The target is a DUF1330 domain-containing protein from Rhodobacterales: MTAYAMVTITVTDPDKLAAYREVAGPAMAKHGVSPLAVSGDAQVIEGNGAAPNVTVILQFENREAALGWINDPEIAEVHKMRQAAGDSRIVLM

The starting antibody Fv, numbered sequentially along each chain, is: VH: EVQLVESGGGLVQPGGSLRLSCAASGFTFSNKLMNWVRQAPGKGLEWVSWINHFGTLIYYADSVKGRFTISRDNAKNSLSLQMNSLRDEDTAVYYCARLVVNRRSDPKGVWGQGTTVTVSS VL: DIQMTQSPSSVSASVGDRVTITCRASQGVFEYLAWYQQKPGKAPKFLIYAIDLLASGVPSRFSGSGSGTDFTLTISSLQPEDFATYYCLQGWGWPYTFGGGTKVEIK

Backbone model:
């Protein structure tokens, strides 16, 4: 069944984020990942705390594809590049 | 001034080898993904390979996989392409490039002027 | 591989004409779509990235549009320096692939 994830990034290094974005597409395509929504200007509408700088909704073919994507050793460097750009959190729904 | 300058092209027989170099200046080379792109005479552009900032993630077009090796030296601001087992169809102008395709904060794309490789008996 | 089909392969136009070039991808490429200009004997020049964002120094007569698999480069009023070959590039999937090019020629 189709799976989704929420991604938030509090960006500490915008140049590293840009570098990650150059390779993120091919890494997603390998595992059938689709970026359904991407925002650089998220706004808090309920709750406390600051909004993350970047928010993304990802779609996967199924949960196995999501785990395959995050755990694939061939693209581990892509995930490290994302983590180097800031405080990155991904929650699989 | 952002600049990429290729060198190392020339005439080589089939089965031979060449090493191309690309010297980068005017930007922070060590945090940019770099590409080689080629163009055969009278033909369109063909992507060849790219390498990430650290040299830890590398991809090749199927037509060159196993024969070409991309590398970088961030201390020297240089990109290289080692080309082995060259074939007639590898004849092209070879460009090093910083390609920009998606949204980013520093969207400065740049191409070198190219270096010509001719594979001929 | 994601195939990028450009059309037309060539177009004859006069200075002042509106020129439209299309690029169709064999599957969705999201925002990972760029346009390049190349004049004979020269390296390609960066025009547009992320479908519709102009590179620095590119005149406003150039614009990009599209989504999904269908993308368009428009030159609203062709100038003498715009006679060139134009390429789209997708950077979503492996390998990155260029369209076949569209040559814009003097009528």
């Amino acid at each position: 069944m189709t799976a989704y994830a929420m991604v938030t990034i509090t960006v500490t290094d915008p140049d590293k984020l840009a570098a990650y974005r150059e390779v993120a597409g091919p890494a997603m395509a390998k595992h059938g990942v689709s970026p359904l929504a991407v925002s650089g200007d998220a706004q808090v509408i309920e709750g406390n705390g600051a909004a993350p700088n970047v928010t993304v909704i990802l779609q996967f073919e199924n949960r196995e594809a999501a785990l395959g994507w995050i755990n694939d050793p061939e693209i581990a460097e892509v995930h490290k590049m994302r983590q180097a750009a800031g405080d990155s959190r991904i929650v699989l729904m | 001034e952002v600049q990429l300058v290729e060198s190392g092209g020339g005439l080589v027989q089939p089965g031979g080898s060449l090493r191309l170099s690309c010297a980068a200046s005017g930007f922070t080379f060590s945090n940019k993904l770099m590409n080689w792109v080629r163009q055969a005479p009278g033909k369109g552009l063909e992507w060849v390979s790219w390498i990430n900032h650290f040299g830890t993630l590398i991809y090749y077009a199927d037509s060159v996989k196993g024969r070409f090796t991309i590398s970088r030296d961030n201390a020297k601001n240089s990109l290289s392409l080692q080309m082995n087992s060259l074939r007639d169809e590898d004849t092209a102008v070879y460009y090093c490039a910083r390609l920009v395709v998606n949204r980013r904060s520093d969207p400065k794309g740049v191409w070198g002027q190219g270096t010509t490789v001719t594979v001929s008996s | 591989d994601i195939q990028m089909t450009q059309s037309p392969s060539s177009v004859s136009a006069s200075v002042g004409d509106r020129v439209t070039i299309t690029c169709r991808a064999s599957q969705g490429v999201f925002e990972y779509l760029a346009w390049y200009q190349q004049k004979p004997g020269k390296a390609p020049k960066f025009l547009i990235y992320a479908i519709d964002l102009l590179a620095s120094g590119v005149p406003s007569r150039f614009s990009g549009s599209g989504s999904g698999t269908d993308f368009t480069l428009t030159i609203s009023s062709l100038q003498p320096e715009d006679f060139a070959t134009y390429y789209c590039l997708q950077g979503w999937g492996w390998p990155y692939t260029f369209g076949g090019g569209t040559k814009v020629e003097i009528k």

Every structure, gain, loss and tie described here is a computational estimate, not a measurement.

The first variant carries L:W94F in CDR-L3 (L: and H: mark the binder's light and heavy chains, and target residues have no prefix). Its association with the target is predicted to be disfavored relative to the reference, meaning the best design so far, here the starting Fv. Phenylalanine keeps an aromatic ring but gives up some bulk and the indole NH. Neither design has a reliable binding pose, so contacts cannot explain the loss.

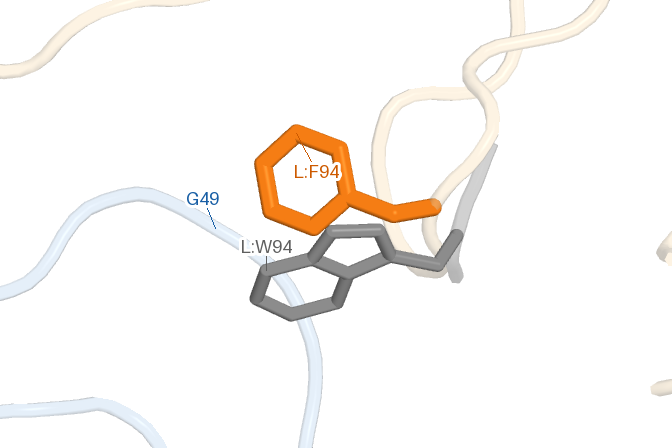
L:W94F is shown near target G49, with the old binder laid onto the new pose, the old side chain in gray, the new one in orange and the target in blue. In every panel, a dashed line is a polar contact in that particular model; the text counts only contacts that most of the models share.

As a result of H:L57Y in CDR-H2, predicted affinity is lost. The swap replaces a branched aliphatic side chain with a longer, rigid phenol. The position may have little room for it, although the binder's placement is too uncertain to confirm this.

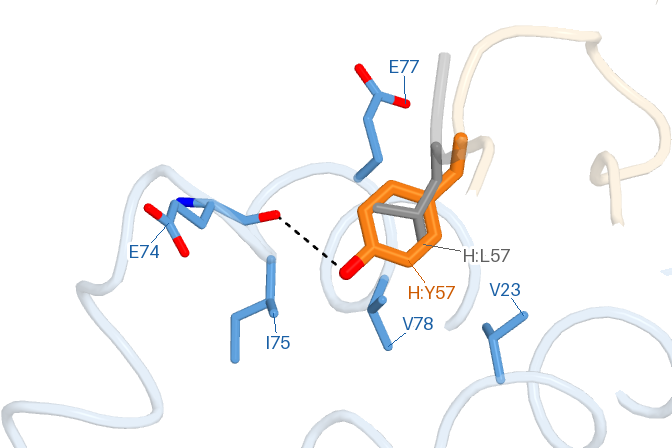
H:L57Y is shown with target V23, E74, I75, E77 and V78.

H:L33R in CDR-H1 is likely a setback. A compact hydrophobic residue becomes long and positively charged, and charge is costly to bury without a partner. With no trustworthy pose, that remains only a possible cause.

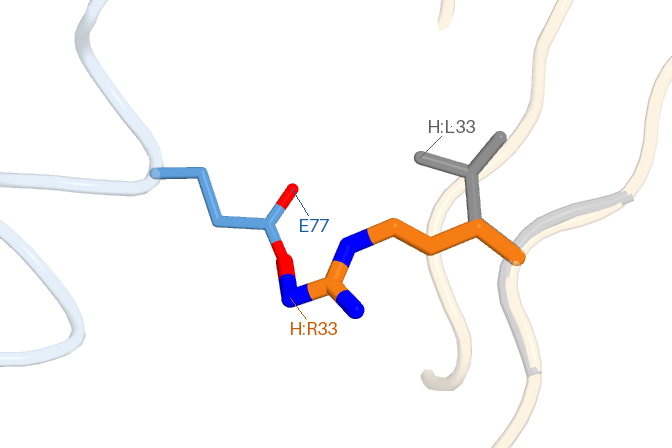
H:L33R is shown near target E77, with the old binder laid onto the new pose.

For the binder carrying L:F30L in CDR-L1, modelled association is disfavored relative to the reference. Leucine is still hydrophobic, which suggests that the size or flat face of the ring matters. The models cannot yet say what that ring touches.

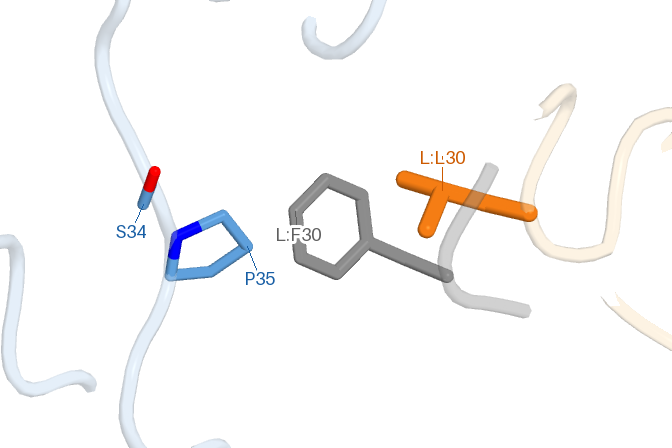
L:F30L is shown beside target S34 and P35.

With H:L57V, predicted affinity is neither gained nor lost, and the reference keeps its leucine. The pose is still unresolved, but comparison with tyrosine suggests that this CDR-H2 position accepts a smaller aliphatic residue more readily than a large aromatic one.

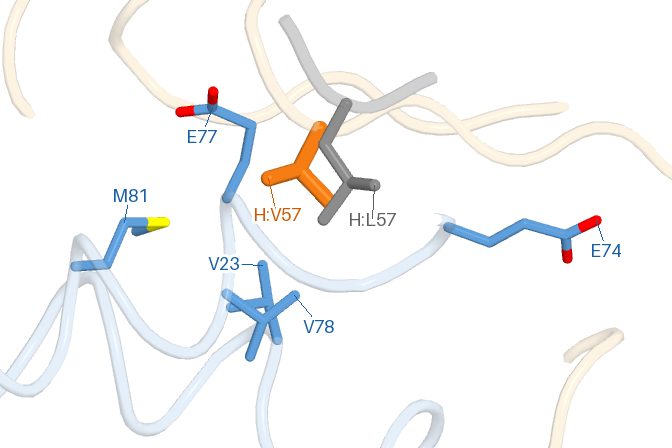
H:L57V is shown with target V23, E74, E77, V78 and M81.

H:R104K in CDR-H3 is likely a wash, and it is not kept. Both side chains are long, flexible and positive. No contacts can be assigned, but the tie hints that arginine's guanidinium group offers nothing special here.

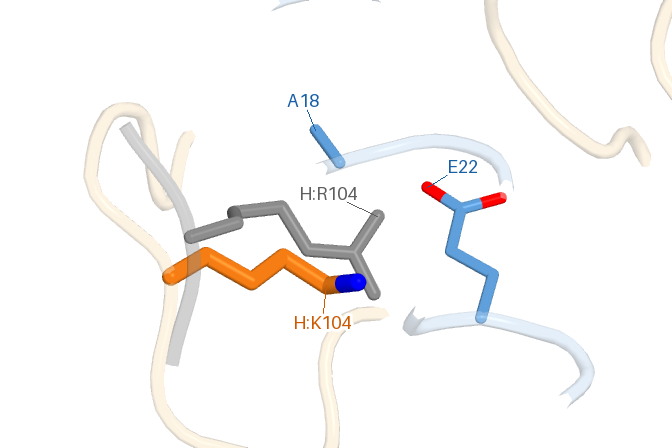
H:R104K is shown near target A18 and E22.

For the variant with L:G93F in CDR-L3, computed association is less favorable than for the reference. Glycine takes little space and allows backbone angles that other residues resist, so phenylalanine could crowd or reshape the loop. The docking is too uncertain to test either idea.

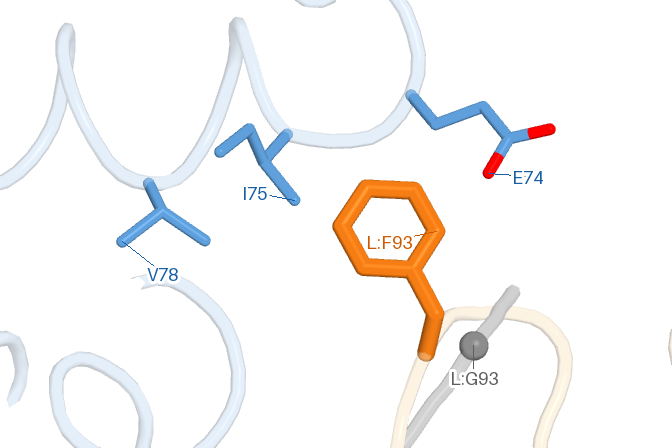
L:G93F is shown with target E74, I75 and V78, with the old binder laid onto the new pose.

As a result of L:W92Y, also in CDR-L3, predicted affinity drops. Tyrosine is aromatic and can donate a hydrogen bond, as tryptophan can, but it offers less surface. The broader indole may be what counts, though again there is no dependable pose to consult.

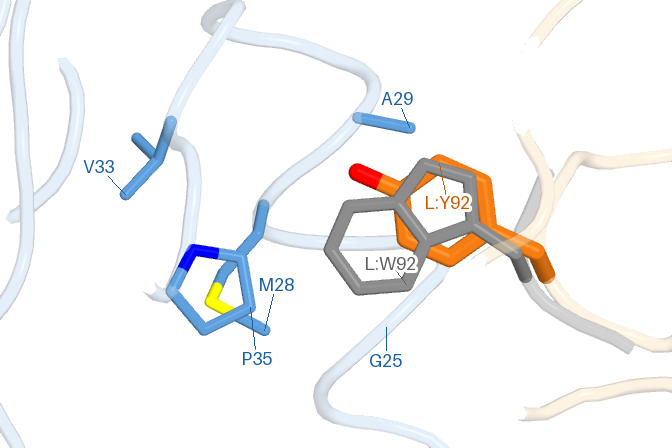
L:W92Y is shown with target G25, M28, A29, V33 and P35.

H:F54D in CDR-H2 is likely an improvement, and this variant replaces the starting Fv as the reference. The complex now has a pose that can be interpreted, yet H:D54 makes no consistent contact with the target, so direct contacts do not explain the gain. One possibility is that aspartate suits a solvent-facing position better than a hydrophobic ring does.

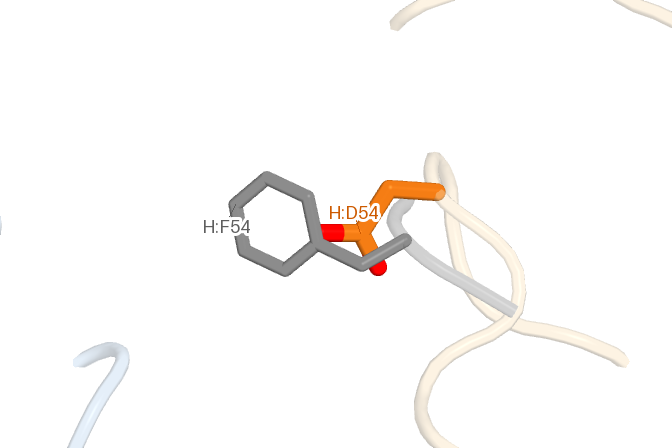
H:F54D is shown with no target residue close enough to be drawn.

For the binder carrying H:L33N, predicted association is on par with the reference. In CDR-H1, leucine rests against target E22 and hydrogen-bonds to it through its own backbone. Asparagine contacts both A19 and E22, with hydrogen bonds to E22 and the A19 backbone. Nearby, H:N31 gains packing and a hydrogen bond with D15, and H:N52 meets M81. However, H:L57 loses V23, and H:R98 loses its salt bridge to E22. The gains and losses appear to cancel, and leucine stays.

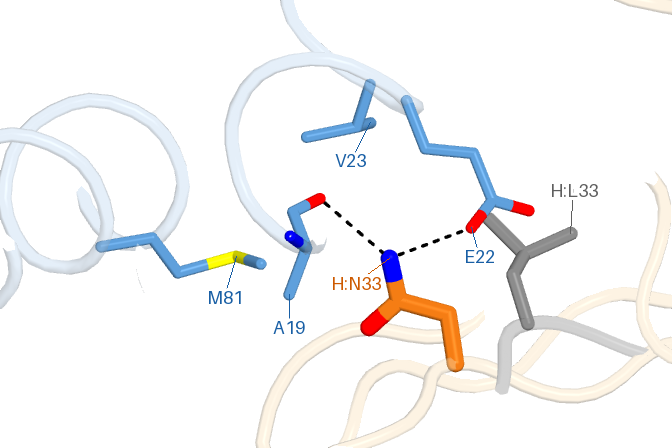
H:L33N is shown with target A19, E22, V23 and M81.

As a result of H:R104N, predicted affinity is gained, and the swap joins H:F54D in the reference. The CDR-H3 arginine lies against target E22 and forms a salt bridge with it, whereas asparagine only grazes it. Because H:R98 already pairs with E22, a second long cation may cost more in desolvation and lost flexibility than it returns. That reading also fits the earlier tie with lysine, which keeps the charge.

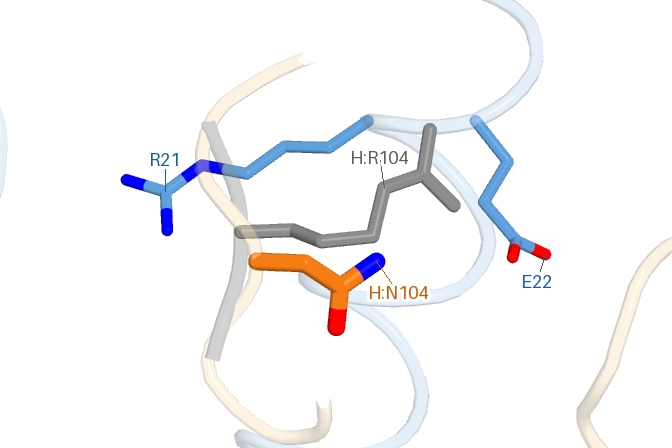
H:R104N is shown near target R21 and E22.

L:F30L, now made on the current reference, is likely a major setback. Phenylalanine covers both S34 and P35 on a target strand, while leucine reaches only P35. Aromatic faces stack well against proline rings, so a smaller aliphatic group probably fits this patch poorly. The swap loses in both backgrounds, and L:F30 stays.

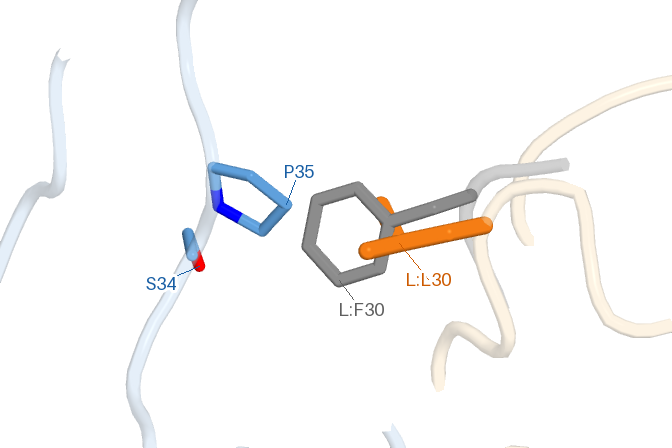
L:F30L is shown beside target S34 and P35.

With H:N52H in CDR-H2, modelled association is disfavored relative to the reference. Asparagine only brushes target V23 and M81. Histidine presses against both, contacts A19 and hydrogen-bonds to the A19 backbone. These added contacts do not account for a loss. Perhaps the ring is too bulky or too costly to desolvate here, a reminder that a busier interface need not be a better one.

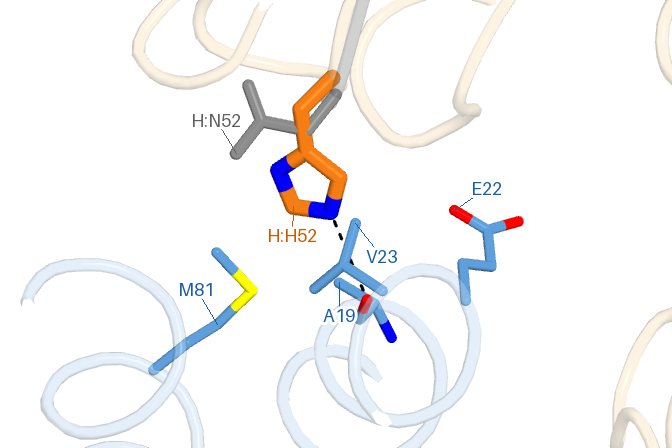
H:N52H is shown with target A19, E22, V23 and M81.

As a result of L:W94T, predicted affinity rises sharply, and this variant becomes the reference. Both the old and new CDR-L3 residues sit against target P26, but with threonine in place, H:W50 also reaches that proline. The small side chain plausibly lets the two chains close around P26 together. This would fit the failure of phenylalanine to help, since it is still a bulky ring, although that swap belongs to a background with an uncertain pose.

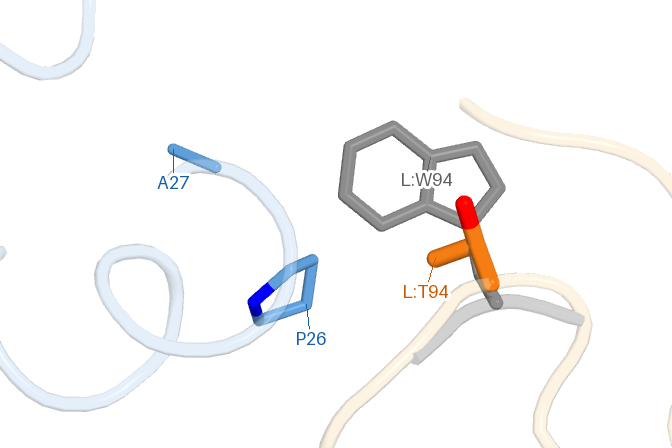
L:W94T is shown beside target P26 and A27.

H:Y59W in CDR-H2 is likely a setback. Tyrosine makes only glancing contact with target I75, and tryptophan does the same, so the contacts leave the loss unexplained. The larger ring adds bulk with no evident return in packing.

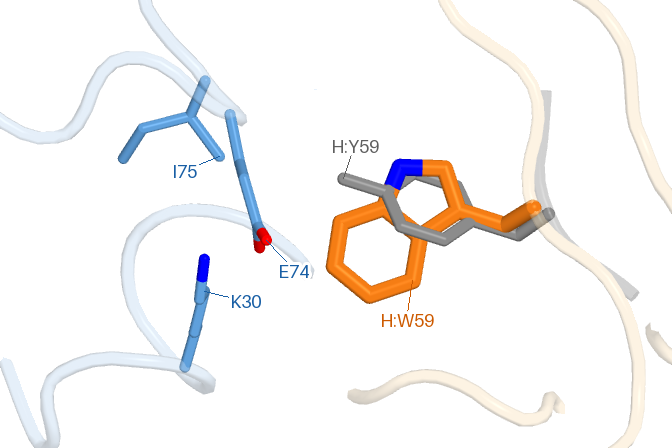
H:Y59W is shown with target K30, E74 and I75.

For the binder carrying L:G91S in CDR-L3, computed association is level with the reference. Glycine and serine both lie at the fringe of target P26, and elsewhere H:N104 gains a contact with R21. A small side chain seems to be tolerated without bringing a clear benefit, so glycine is retained.

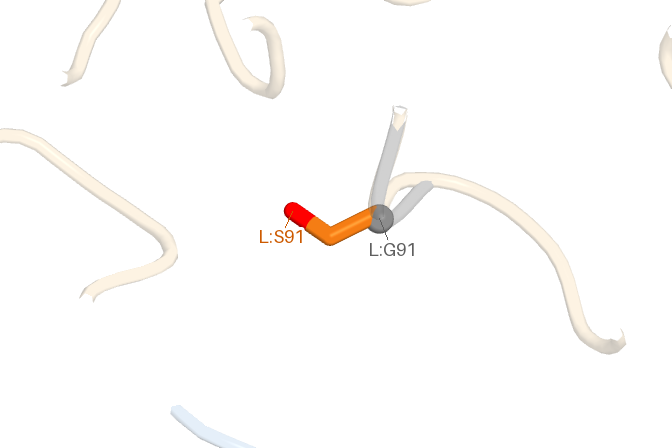
L:G91S is shown with no target residue close enough to be drawn.

As a result of H:R98Y in CDR-H3, predicted affinity is lost. Arginine's salt bridge with target E22 gives way to a hydrogen bond from tyrosine, and a new contact between H:N104 and R21 does not make up the difference. With H:R104 already replaced, the swap removes the glutamate's remaining salt bridge, and a neutral hydroxyl is probably a poor substitute.

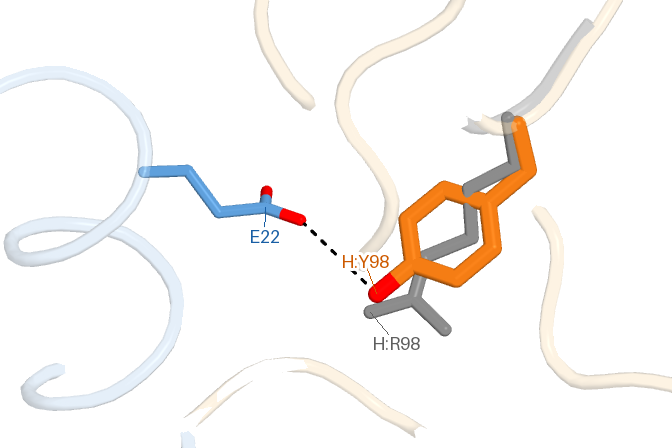
H:R98Y is shown beside target E22.

The best design overall carries H:F54D + H:R104N + L:W94T, has a confidently modelled interface and is predicted to bind far better than the start: VH: EVQLVESGGGLVQPGGSLRLSCAASGFTFSNKLMNWVRQAPGKGLEWVSWINHDGTLIYYADSVKGRFTISRDNAKNSLSLQMNSLRDEDTAVYYCARLVVNRNSDPKGVWGQGTTVTVSS VL: DIQMTQSPSSVSASVGDRVTITCRASQGVFEYLAWYQQKPGKAPKFLIYAIDLLASGVPSRFSGSGSGTDFTLTISSLQPEDFATYYCLQGWGTPYTFGGGTKVEIK

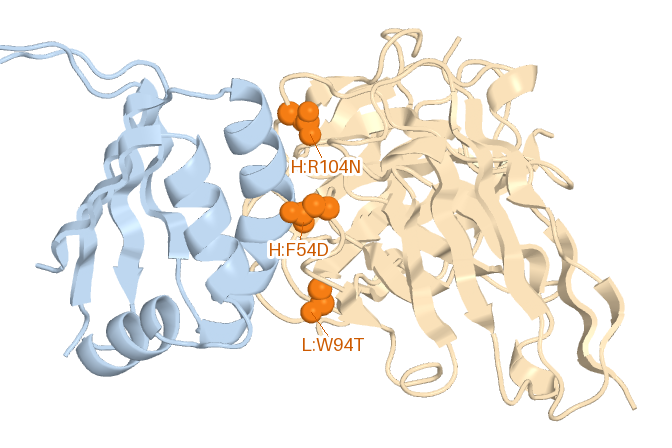
The whole final complex is shown with the target in pale blue, the binder in pale orange and the side chains of H:F54D + H:R104N + L:W94T as orange spheres.

The predictions favor a binder that covers the target's prolines and their neighbors with aromatic side chains. L:F30 lies on S34 and P35, L:W92 spans G25, M28, A29 and P35, L:Y32 meets G25, and H:W50 covers V23 and P26. Beside these rings, the small L:T94 is preferred at P26, apparently because it leaves room for H:W50. CDR-H2 extends the interface across the target's helices, with H:H53 on A19 and M81, H:T56 on E77, and H:L57 on V23, E77 and V78. At that last binder position, leucine or valine fares better than tyrosine in the starting background.

At target E22, the predictions favor a single salt bridge from H:R98, supported by packing and a backbone hydrogen bond from H:L33, with neutral asparagine at H:104. Asparagine is also tolerated at H:33, and aspartate is preferred to phenylalanine at H:54, off the contact surface. The models disfavor shrinking the rings at L:30 and L:92, trading the charge at H:98 for tyrosine, and placing arginine at H:33. They also disfavor extra bulk at H:52, H:57, H:59 and L:93, even where it brings new contacts.